# Minibinder mutations against a KTSC domain-containing protein

The target was a KTSC domain-containing protein from Flavobacteriaceae, and the sequence used may be just one domain of it.

Target sequence: MKKIISLLAFFTIISCGNKCDEIPNSFNSYDQAKEVVLSSNFKLTDKADVSGSSWITSAKYFSCDGLSGFFIVETGNRTYIHQNMPYEVWENFKNADSKGSFYSRNIRGNYQLKLNH

Starting minibinder, 74 residues: QPLSEEEIEALINEGIEALRAKFGEDIPNEAKLREEMRDFLYYIQAGQAQQQEEGDAYSNPEEEFRAFVRRLRQ

Predicted complex (target, then binder):
């Protein structure tokens, strides 16, 4: 029975990642956090248009409540994750004339991922 | 080791000169390009803790910046 259901889910659901109430508040590593966030089912997911940036290749936001969330930024060689970033900061980043400058001034060094001890 | 502001400015100047050597003296919107170079250097330094914790000693920031400048030639 479950095997047949899994075949049907093959066409409608790619991954049975964590739902919002299953997403951890802290993580064992930055790589685990990225894997968990990228595979989870958030209520709000969004991405920025980075076509005007010479070095940002991807910038995405993941939120359960639309008030705060995870932010993942990439440069091809590096991927950084931030946690508890306010939605307002995300909206301002998306609308910034220079997303790289906005990151450096407003996000860098803030909204740090919480690691387990 | 984080780059000092002096080292950052020196790398930016080196990058601009490398682009001039390849494309001539006339770099359009050089001020914007310098700002982007500075922001990239800040970015690759901001994640040193994230990179090092995950065991990534892939390249030093200077080499990564120079690779970025080479890609701008494309």
């Amino acid at each position: 029975m479950k095997k047949i259901i899994s075949l049907l889910a093959f066409f409608t659901i790619i991954s049975c990642g964590n739902k919002c109430d299953e997403i951890p508040n802290s993580f064992n590593s930055y790589d685990q956090a990225k894997e968990v966030v990228l595979s989870s089912n958030f209520k709000l997911t969004d991405k920025a248009d980075v076509s005007g940036s010479s070095w940002i290749t991807s910038a995405k936001y993941f939120s359960c409540d639309g008030l705060s969330g995870f932010f993942i930024v990439e440069t091809g060689n590096r991927t950084y994750i931030h946690q508890n970033m306010p939605y307002e900061v995300w909206e301002n980043f998306k609308n910034a004339d220079s997303k790289g400058s906005f990151y450096s001034r407003n996000i860098r060094g803030n909204y740090q991922l919480k690691l387990n001890h | 080791q984080p780059l000092s502001e002096e080292e950052i400015e020196a790398l930016i100047n080196e990058g601009i000169e490398a682009l001039r050597a390849k494309f001539g003296e006339d770099i359009p919107n050089e001020a914007k390009l310098r700002e982007e170079m500075r922001d990239f250097l800040y970015y690759i330094q901001a994640g040193q803790a994230q990179q090092q914790e995950e065991g990534d000693a892939y390249s030093n920031p200077e080499e990564e910046f120079r690779a970025f400048v080479r890609r701008l030639r494309q």

The target's site combined loops bearing Ser53, Ser54, Trp55, Arg78 and Arg108, strand residues around Tyr80, and a helical stretch from Lys99 to Arg105. The binder faced it mainly with its second helix and the following loop. Each mutant was made from the best design so far, called the working design. However plausible they look, all structures and binding effects here were computed, and none was measured.

## 1. Y43T

Y43T left predicted binding essentially unchanged and was not kept. In the binder's second helix, Tyr43 had lain against target Trp55, Val73, Thr75, Arg78, Tyr80 and Tyr103. Threonine retained only the aromatic neighbours. A new salt bridge from binder Glu35 to target Arg105 may have offset the loss.

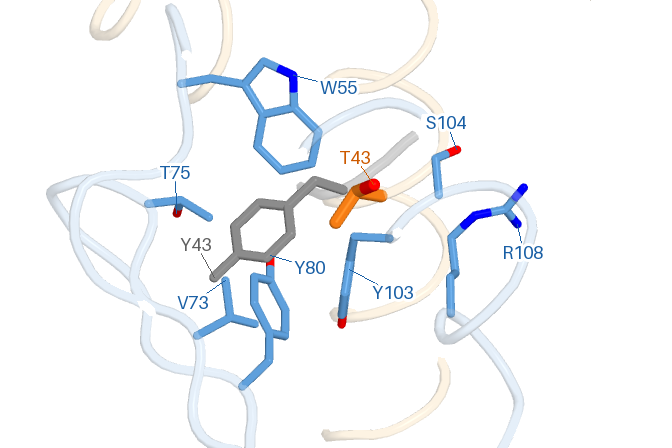
Y43T near target Trp55, Tyr80 and Tyr103, with the old side chain gray, the new one orange and target residues blue. Here and below, any dashes link polar atoms that lie close in one sampled model; the text follows the consensus of the predictions, so the two can differ.

## 2. F40W

F40W scored far below the working design. Phe40, in the second helix, had rested against target Trp55 and Thr75. The mutant could not be placed reliably on the target, so its contacts were unknown, but the larger indole ring may have been too bulky for that space.

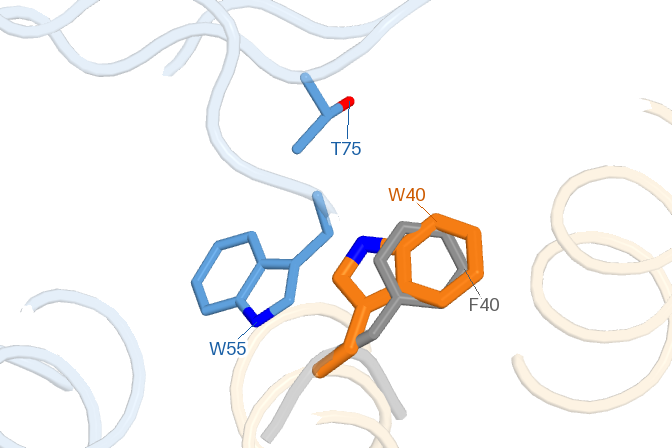
F40W with target Trp55 and Thr75.

## 3. Q50R

Q50R was predicted to diminish binding. The binder's loop residue Gln50 had touched target Tyr30 and Tyr80 and hydrogen-bonded to the backbone of Ile81. No dependable binding geometry emerged with arginine. A long, positive side chain may have been ill suited to a site already rich in arginines.

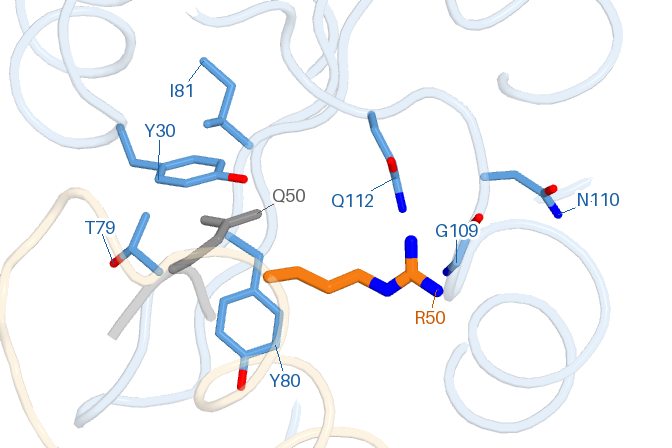
Q50R, with the mutant laid onto the earlier design's pose, near target Tyr30, Tyr80 and Ile81.

## 4. D39G

D39G greatly improved predicted binding and became the working design. Asp39, in the second helix, had pressed against target Trp55, Gly100 and Ser101 and hydrogen-bonded to Ser101 and Ser104. Glycine bonded to target Ser104 through its backbone, and the binder shifted. Binder Lys32 reached target Gly52 and Asp97, and binder Glu35 paired with target Arg105, while binder Tyr43 lost its bonds to the backbone of target Val73 and Arg78.

Glycine usually costs helix stability, but here removing the side chain probably let the helix settle more comfortably against the target.

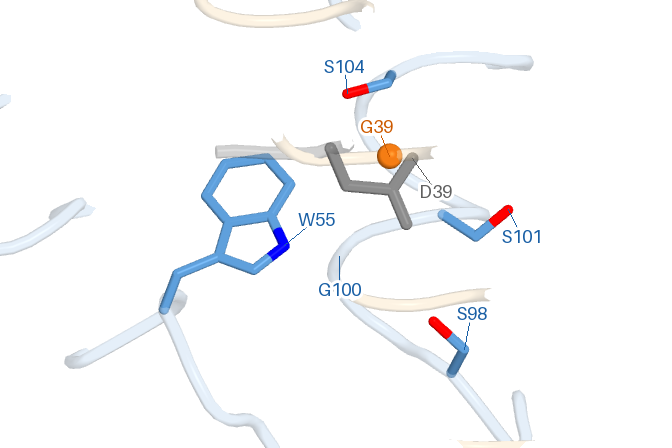
D39G beside target Trp55, Gly100, Ser101 and Ser104.

## 5. Y43T

Y43T, now on the Gly39 background, reduced predicted binding. In the shifted pose, binder Tyr43 had lain against target Trp55, Thr75, Tyr80 and Arg108, hydrogen-bonding to Thr75 and Tyr80. Threonine touched Trp55, Tyr80 and Tyr103 without those bonds, and binder Gly39 lost its bond to target Ser104. The same mutation had been neutral earlier, which suggested that the new pose relied more on tyrosine.

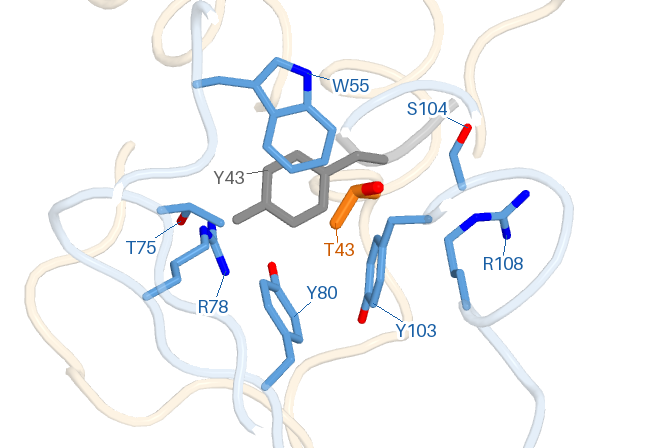
Y43T among target Trp55, Thr75, Tyr80 and Arg108.

## 6. K22R

K22R made no appreciable difference in the prediction and was set aside. Neither lysine nor arginine at this position in the first helix held a lasting contact with the target. Binder Glu35 and Glu36 adjusted their packing, but the swap itself preserved the charge and lay away from the interface.

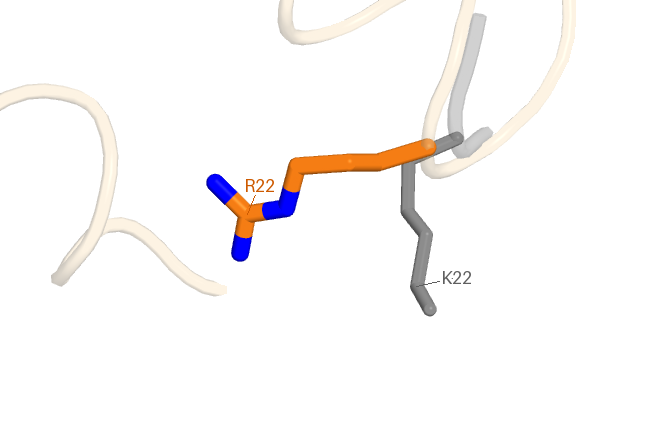
K22R, with no target residue close enough to be drawn.

## 7. K32P

K32P underperformed the working design in silico. Lys32, in the second helix, had hydrogen-bonded to the backbone of target Gly52 and leaned on Asp97. Proline only grazed target Asp97 and Ser98. Its short ring cannot donate a hydrogen bond, and it may also have strained the helix.

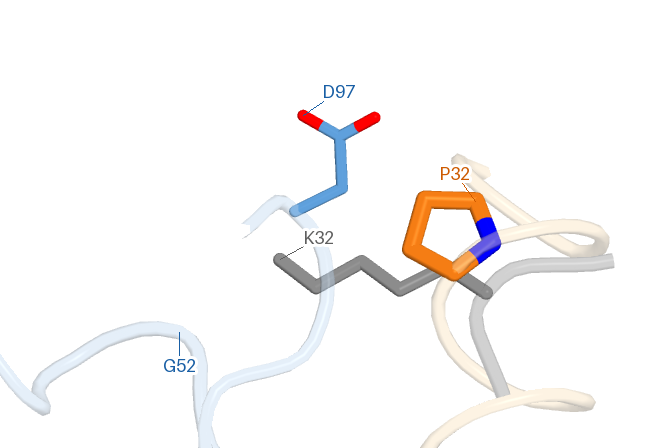
K32P with target Gly52 and Asp97.

## 8. A46Q

With A46Q, predicted binding was sharply reduced. Ala46, in the second helix, had sat against target Arg108. Glutamine kept that contact, added target Tyr80 and hydrogen-bonded to Tyr103. However, the binder moved, breaking the bonds from its Lys32 to target Gly52 and from its Glu36 to target Ser53. The local gains apparently did not repay the displacement of the helix.

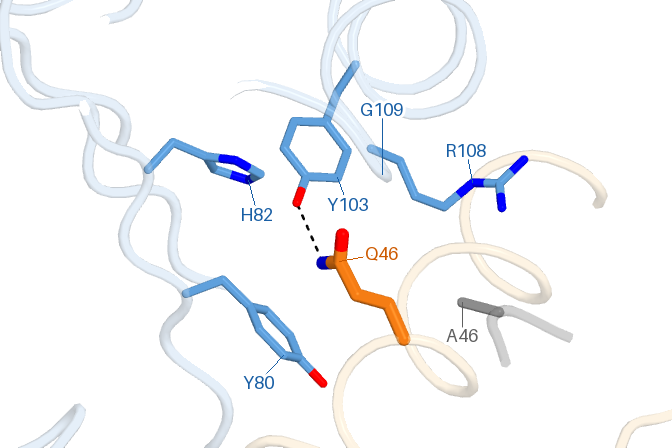
A46Q near target Tyr80, Tyr103 and Arg108.

## 9. G39Y

G39Y came out far behind in the prediction. Binder Gly39 had approached target Ser104 closely enough for a backbone hydrogen bond, whereas the tyrosine mutant had no trustworthy placement. Since glycine had also outperformed aspartate, the simplest inference was that this face of the helix had little room for a side chain.

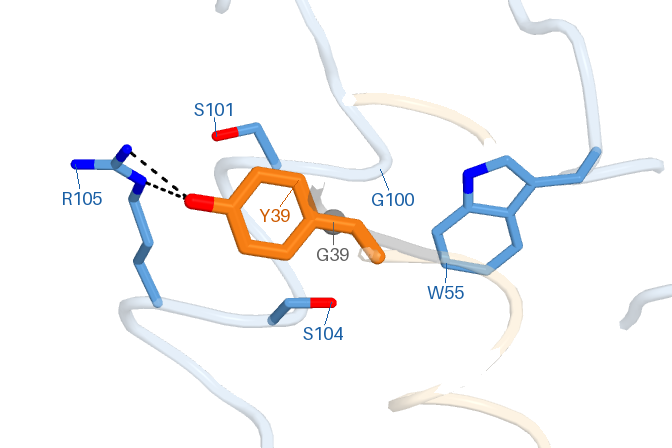
G39Y facing target Trp55, Ser101 and Ser104.

## 10. D56G

D56G scored below the working design. In the binder's loop, Asp56 had formed a salt bridge with target Arg78 and both touched and hydrogen-bonded to Tyr80. Glycine offered only a backbone bond to Arg78. Losing the carboxylate was the likely cost, perhaps along with a floppier loop.

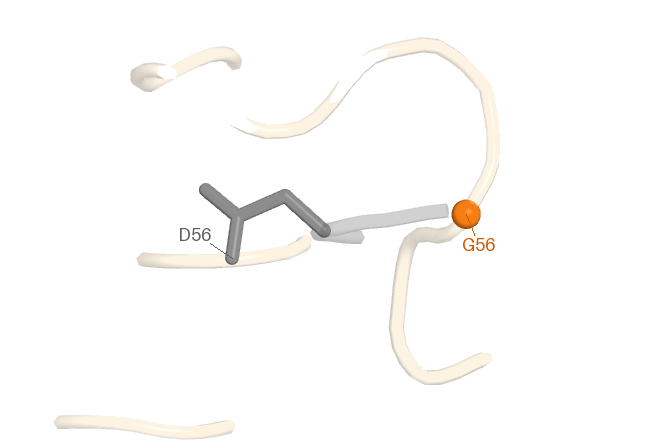
D56G, with the old binder laid onto the new pose and no target residue close enough to be drawn.

## 11. A46Y, A49L and Q50N

Together, A46Y, A49L and Q50N were predicted to diminish binding greatly. In the second helix, Tyr46 extended alanine's contact with target Arg108 to Tyr80, His82 and Gly109, while Leu49 lost alanine's faint touch on target Gln112. In the loop, Asn50 gave up glutamine's contact with target Arg108 and merely brushed Gln112.

Binder Glu36 also lost its bond to target Gly100, and binder Tyr43 its bond to target Tyr80. Bulk at position 46 was a plausible cause, given A46Q, but the three mutations could not be separated.

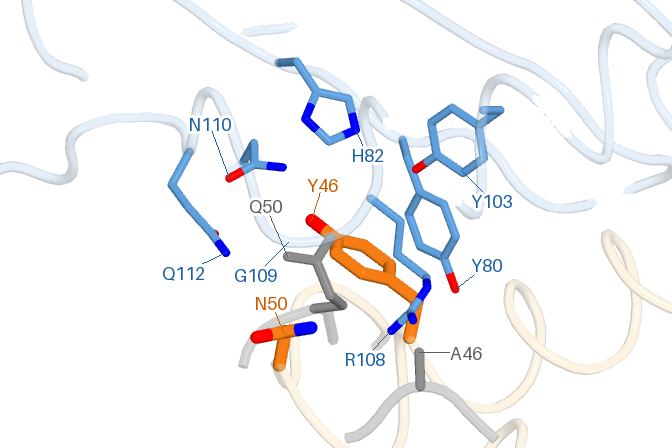
A46Y and Q50N near target Tyr80, His82, Arg108 and Gln112.

## 12. Y42E, Q48E and F68L

The combination of Y42E, Q48E and F68L outperformed the working design in silico and replaced it. In the second helix, Tyr42 had hardly reached target Ser104 and Arg105, whereas Glu42 formed a salt bridge with Arg105. Glu48 rested on target Tyr80, where glutamine had made no stable contact. In the third helix, Leu68 kept phenylalanine's contact with target Trp55 but not Ser54.

Binder Glu64 also gained a salt bridge with target Arg78. Added negative charge plausibly suited this basic surface, though no single mutation could be credited.

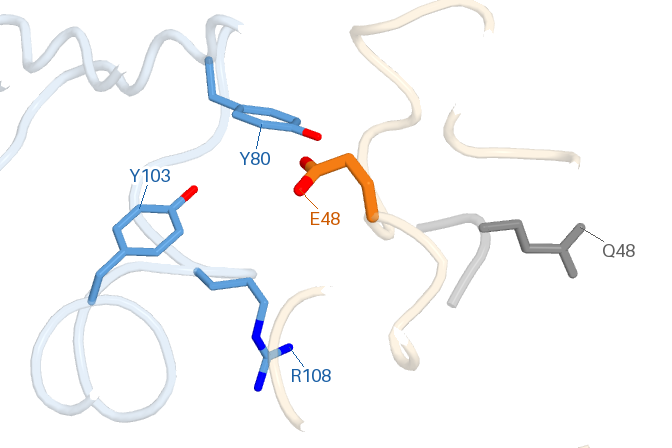
Q48E, with the old binder laid onto the new pose, near target Tyr80, Tyr103 and Arg108.

## 13. A49Q

Predicted binding was about the same with A49Q, so alanine stayed. Ala49, at the end of the second helix, had no persistent target contact, and glutamine just skimmed target Tyr80 and Arg108. The position seemed to have room for a longer side chain but little to offer it.

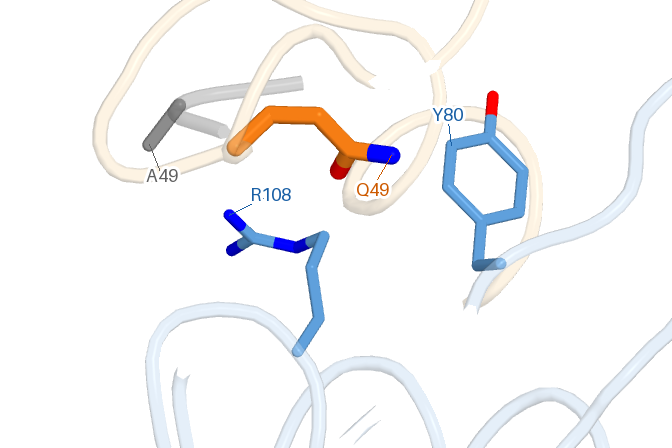
A49Q with target Tyr80 and Arg108.

## 14. E35Q

E35Q scored level with the working design and was not adopted. Glu35, in the second helix, had hydrogen-bonded to target Ser101 and formed a salt bridge with Arg105. Glutamine made only glancing contact with target Asp97, Ser98 and Ser101. The lost interactions apparently mattered little, perhaps because binder Glu42 also paired with target Arg105.

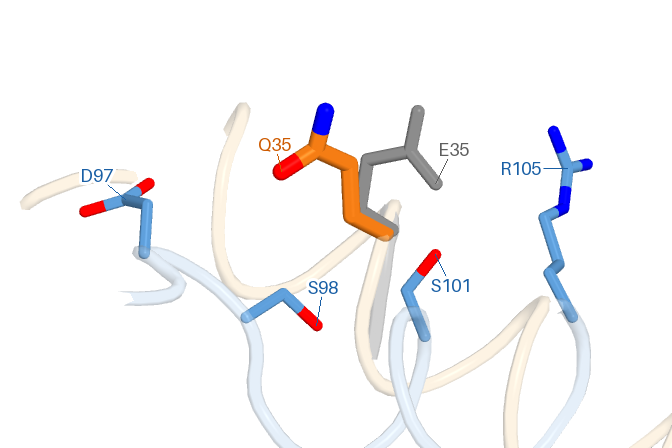
E35Q near target Asp97, Ser98, Ser101 and Arg105.

## 15. Y43Q

Y43Q fell far below the working design in the prediction. Binder Tyr43 had nestled among target Trp55, Thr75, Tyr80 and Arg108, with hydrogen bonds to Thr75 and Tyr80. The glutamine mutant found no convincing pose. An amide can form hydrogen bonds, but like threonine it lacks the broad ring that probably filled this pocket in the Gly39 designs.

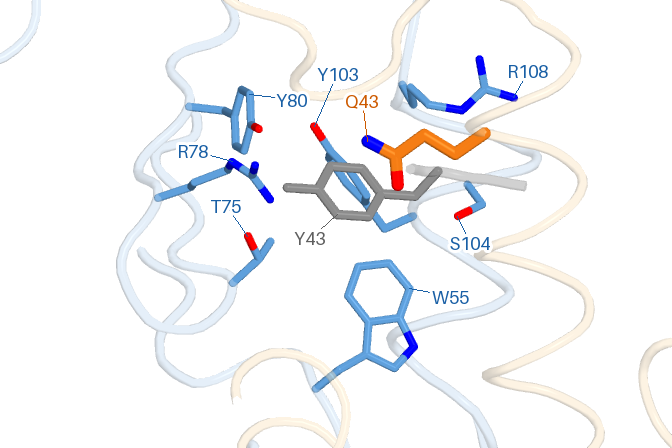
Y43Q, with the mutant laid onto the earlier design's pose, among target Trp55, Thr75, Tyr80 and Arg108.

## 16. E36D

E36D reduced predicted binding. Glu36, in the second helix, had hydrogen-bonded to the side chains of target Ser53, Ser54 and Ser98 and to the backbone of Ser54, Lys99 and Gly100. Aspartate kept most of these bonds but lost the one to Lys99, along with the packing against target Trp55 and Ser98. Binder Lys32 also let go of the backbone of target Gly52 and Asp97. With the charge conserved, the shorter reach was the likely problem.

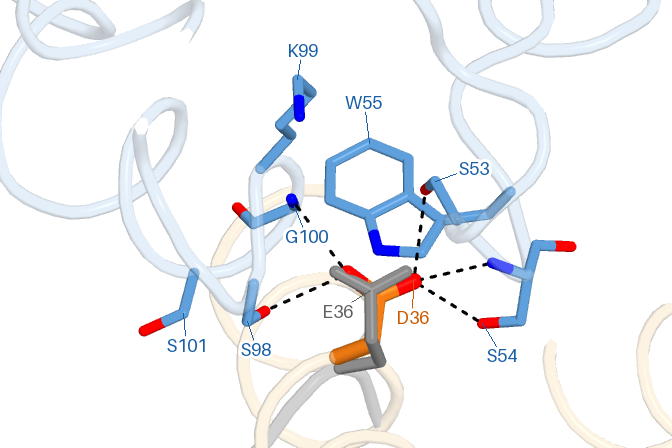
E36D with target Ser53, Ser54, Trp55, Ser98, Lys99 and Gly100.

## 17. F40L, E48L and E53D

The mutant carrying F40L, E48L and E53D underperformed by a wide margin in silico. In the second helix, Phe40 had leaned on target Trp55 and Glu48 on target Tyr80. The loop residue Glu53 had formed a salt bridge with target Lys34, touched Arg78 and Tyr80, and bonded to the backbone of Thr79. The mutant's placement was too uncertain to show which change mattered: the lost ring, the lost charge or the shortened acid.

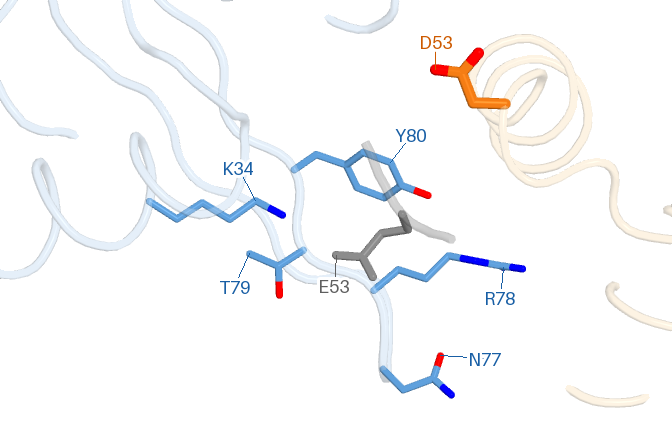
E53D, with the mutant laid onto the earlier design's pose, near target Lys34, Arg78, Thr79 and Tyr80.

## 18. Q50E

Q50E was predicted to boost binding and was carried forward. By this stage, Gln50 in the binder's loop had no regular target contact, whereas glutamate hydrogen-bonded to the backbone of target Gly109. Binder Tyr43 gained backbone bonds to target Ser104 and Arg108, and binder Ser59 bonded to target Arg78, although binder Glu35 lost its salt bridge with target Arg105. Together with the earlier Q50R result, this suggested that position 50 favored negative charge.

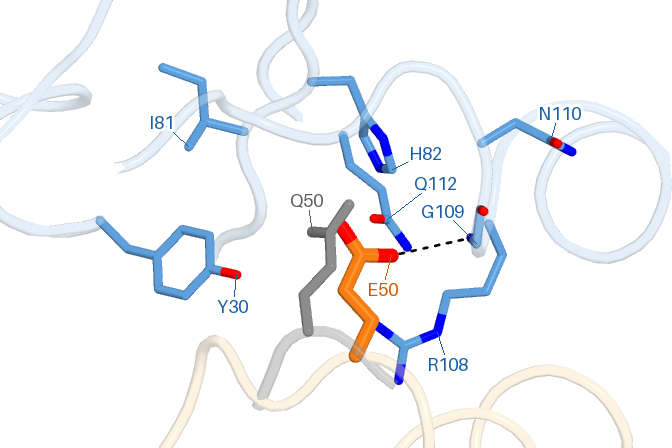
Q50E near target Arg108, Gly109 and Gln112.

## 19. E42H

E42H came out behind in the prediction, so glutamate remained. Binder Glu42 had formed a salt bridge with target Arg105, while the largely neutral histidine scarcely reached target Ser104. Binder Glu35 resumed its pairing with Arg105, but binder Tyr43 lost its backbone bonds to target Ser104 and Arg108. The acid at position 42 therefore seemed to help seat the helix in a way that Glu35 could not.

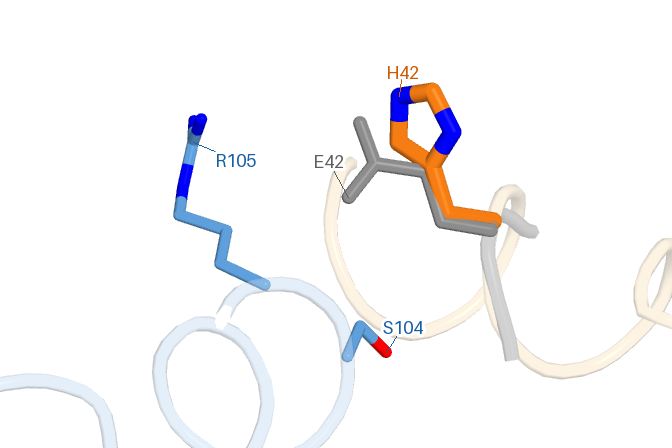
E42H with target Ser104 and Arg105.

## The final design and what the target wants

The best design was mutant 18, carrying D39G, Y42E, Q48E, Q50E and F68L. It scored far above the starting minibinder in predicted binding, and its interface was modelled with confidence.

Final sequence: QPLSEEEIEALINEGIEALRAKFGEDIPNEAKLREEMRGFLEYIQAGEAEQQEEGDAYSNPEEEFRALVRRLRQ

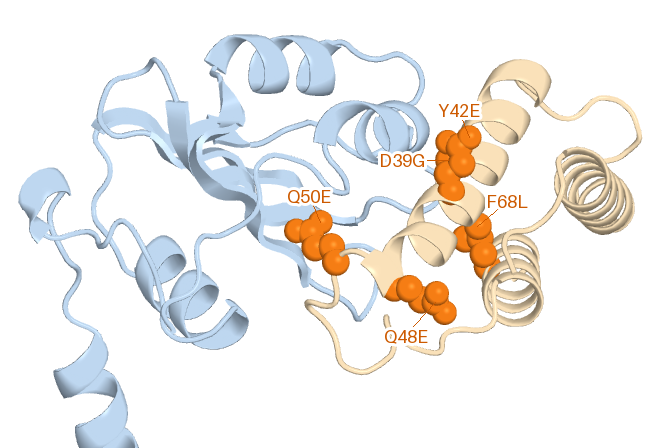
The whole final complex, with the target pale blue, the binder pale orange and side chains that differ from the start as orange spheres.

The predictions favored a second helix lying close to the target, with glycine at binder position 39 beside target Ser104 and alanine at 46 against target Arg108. With glycine in place, they favored tyrosine at 43 in the pocket formed by target Trp55, Thr75, Tyr80 and Arg108. Phenylalanine at 40, against target Trp55, was preferred to tryptophan.

Around that core, the predictions favored well-placed acids on the binder: Glu36 among the target's serines, Glu42 at target Arg105, Glu50 at the backbone of target Gly109, and Asp56 near target Arg78 and Tyr80. Binder Lys32 was useful for reaching target Gly52. Binder Glu48, Glu53 and Leu68 were never tested alone, and Glu48 had no clear contact in the final complex. Binder positions 22, 35 and 49 tolerated the single substitutions tried.

The changes to avoid, according to the predictions, were added bulk at binder positions 39, 40 and 46, loss of the ring at 43 once Gly39 was present, proline at 32, a shorter acid at 36, arginine at 50, and removal of the acid at 42 or 56. Extra contacts were not worth having when they moved the helix from its favored seat.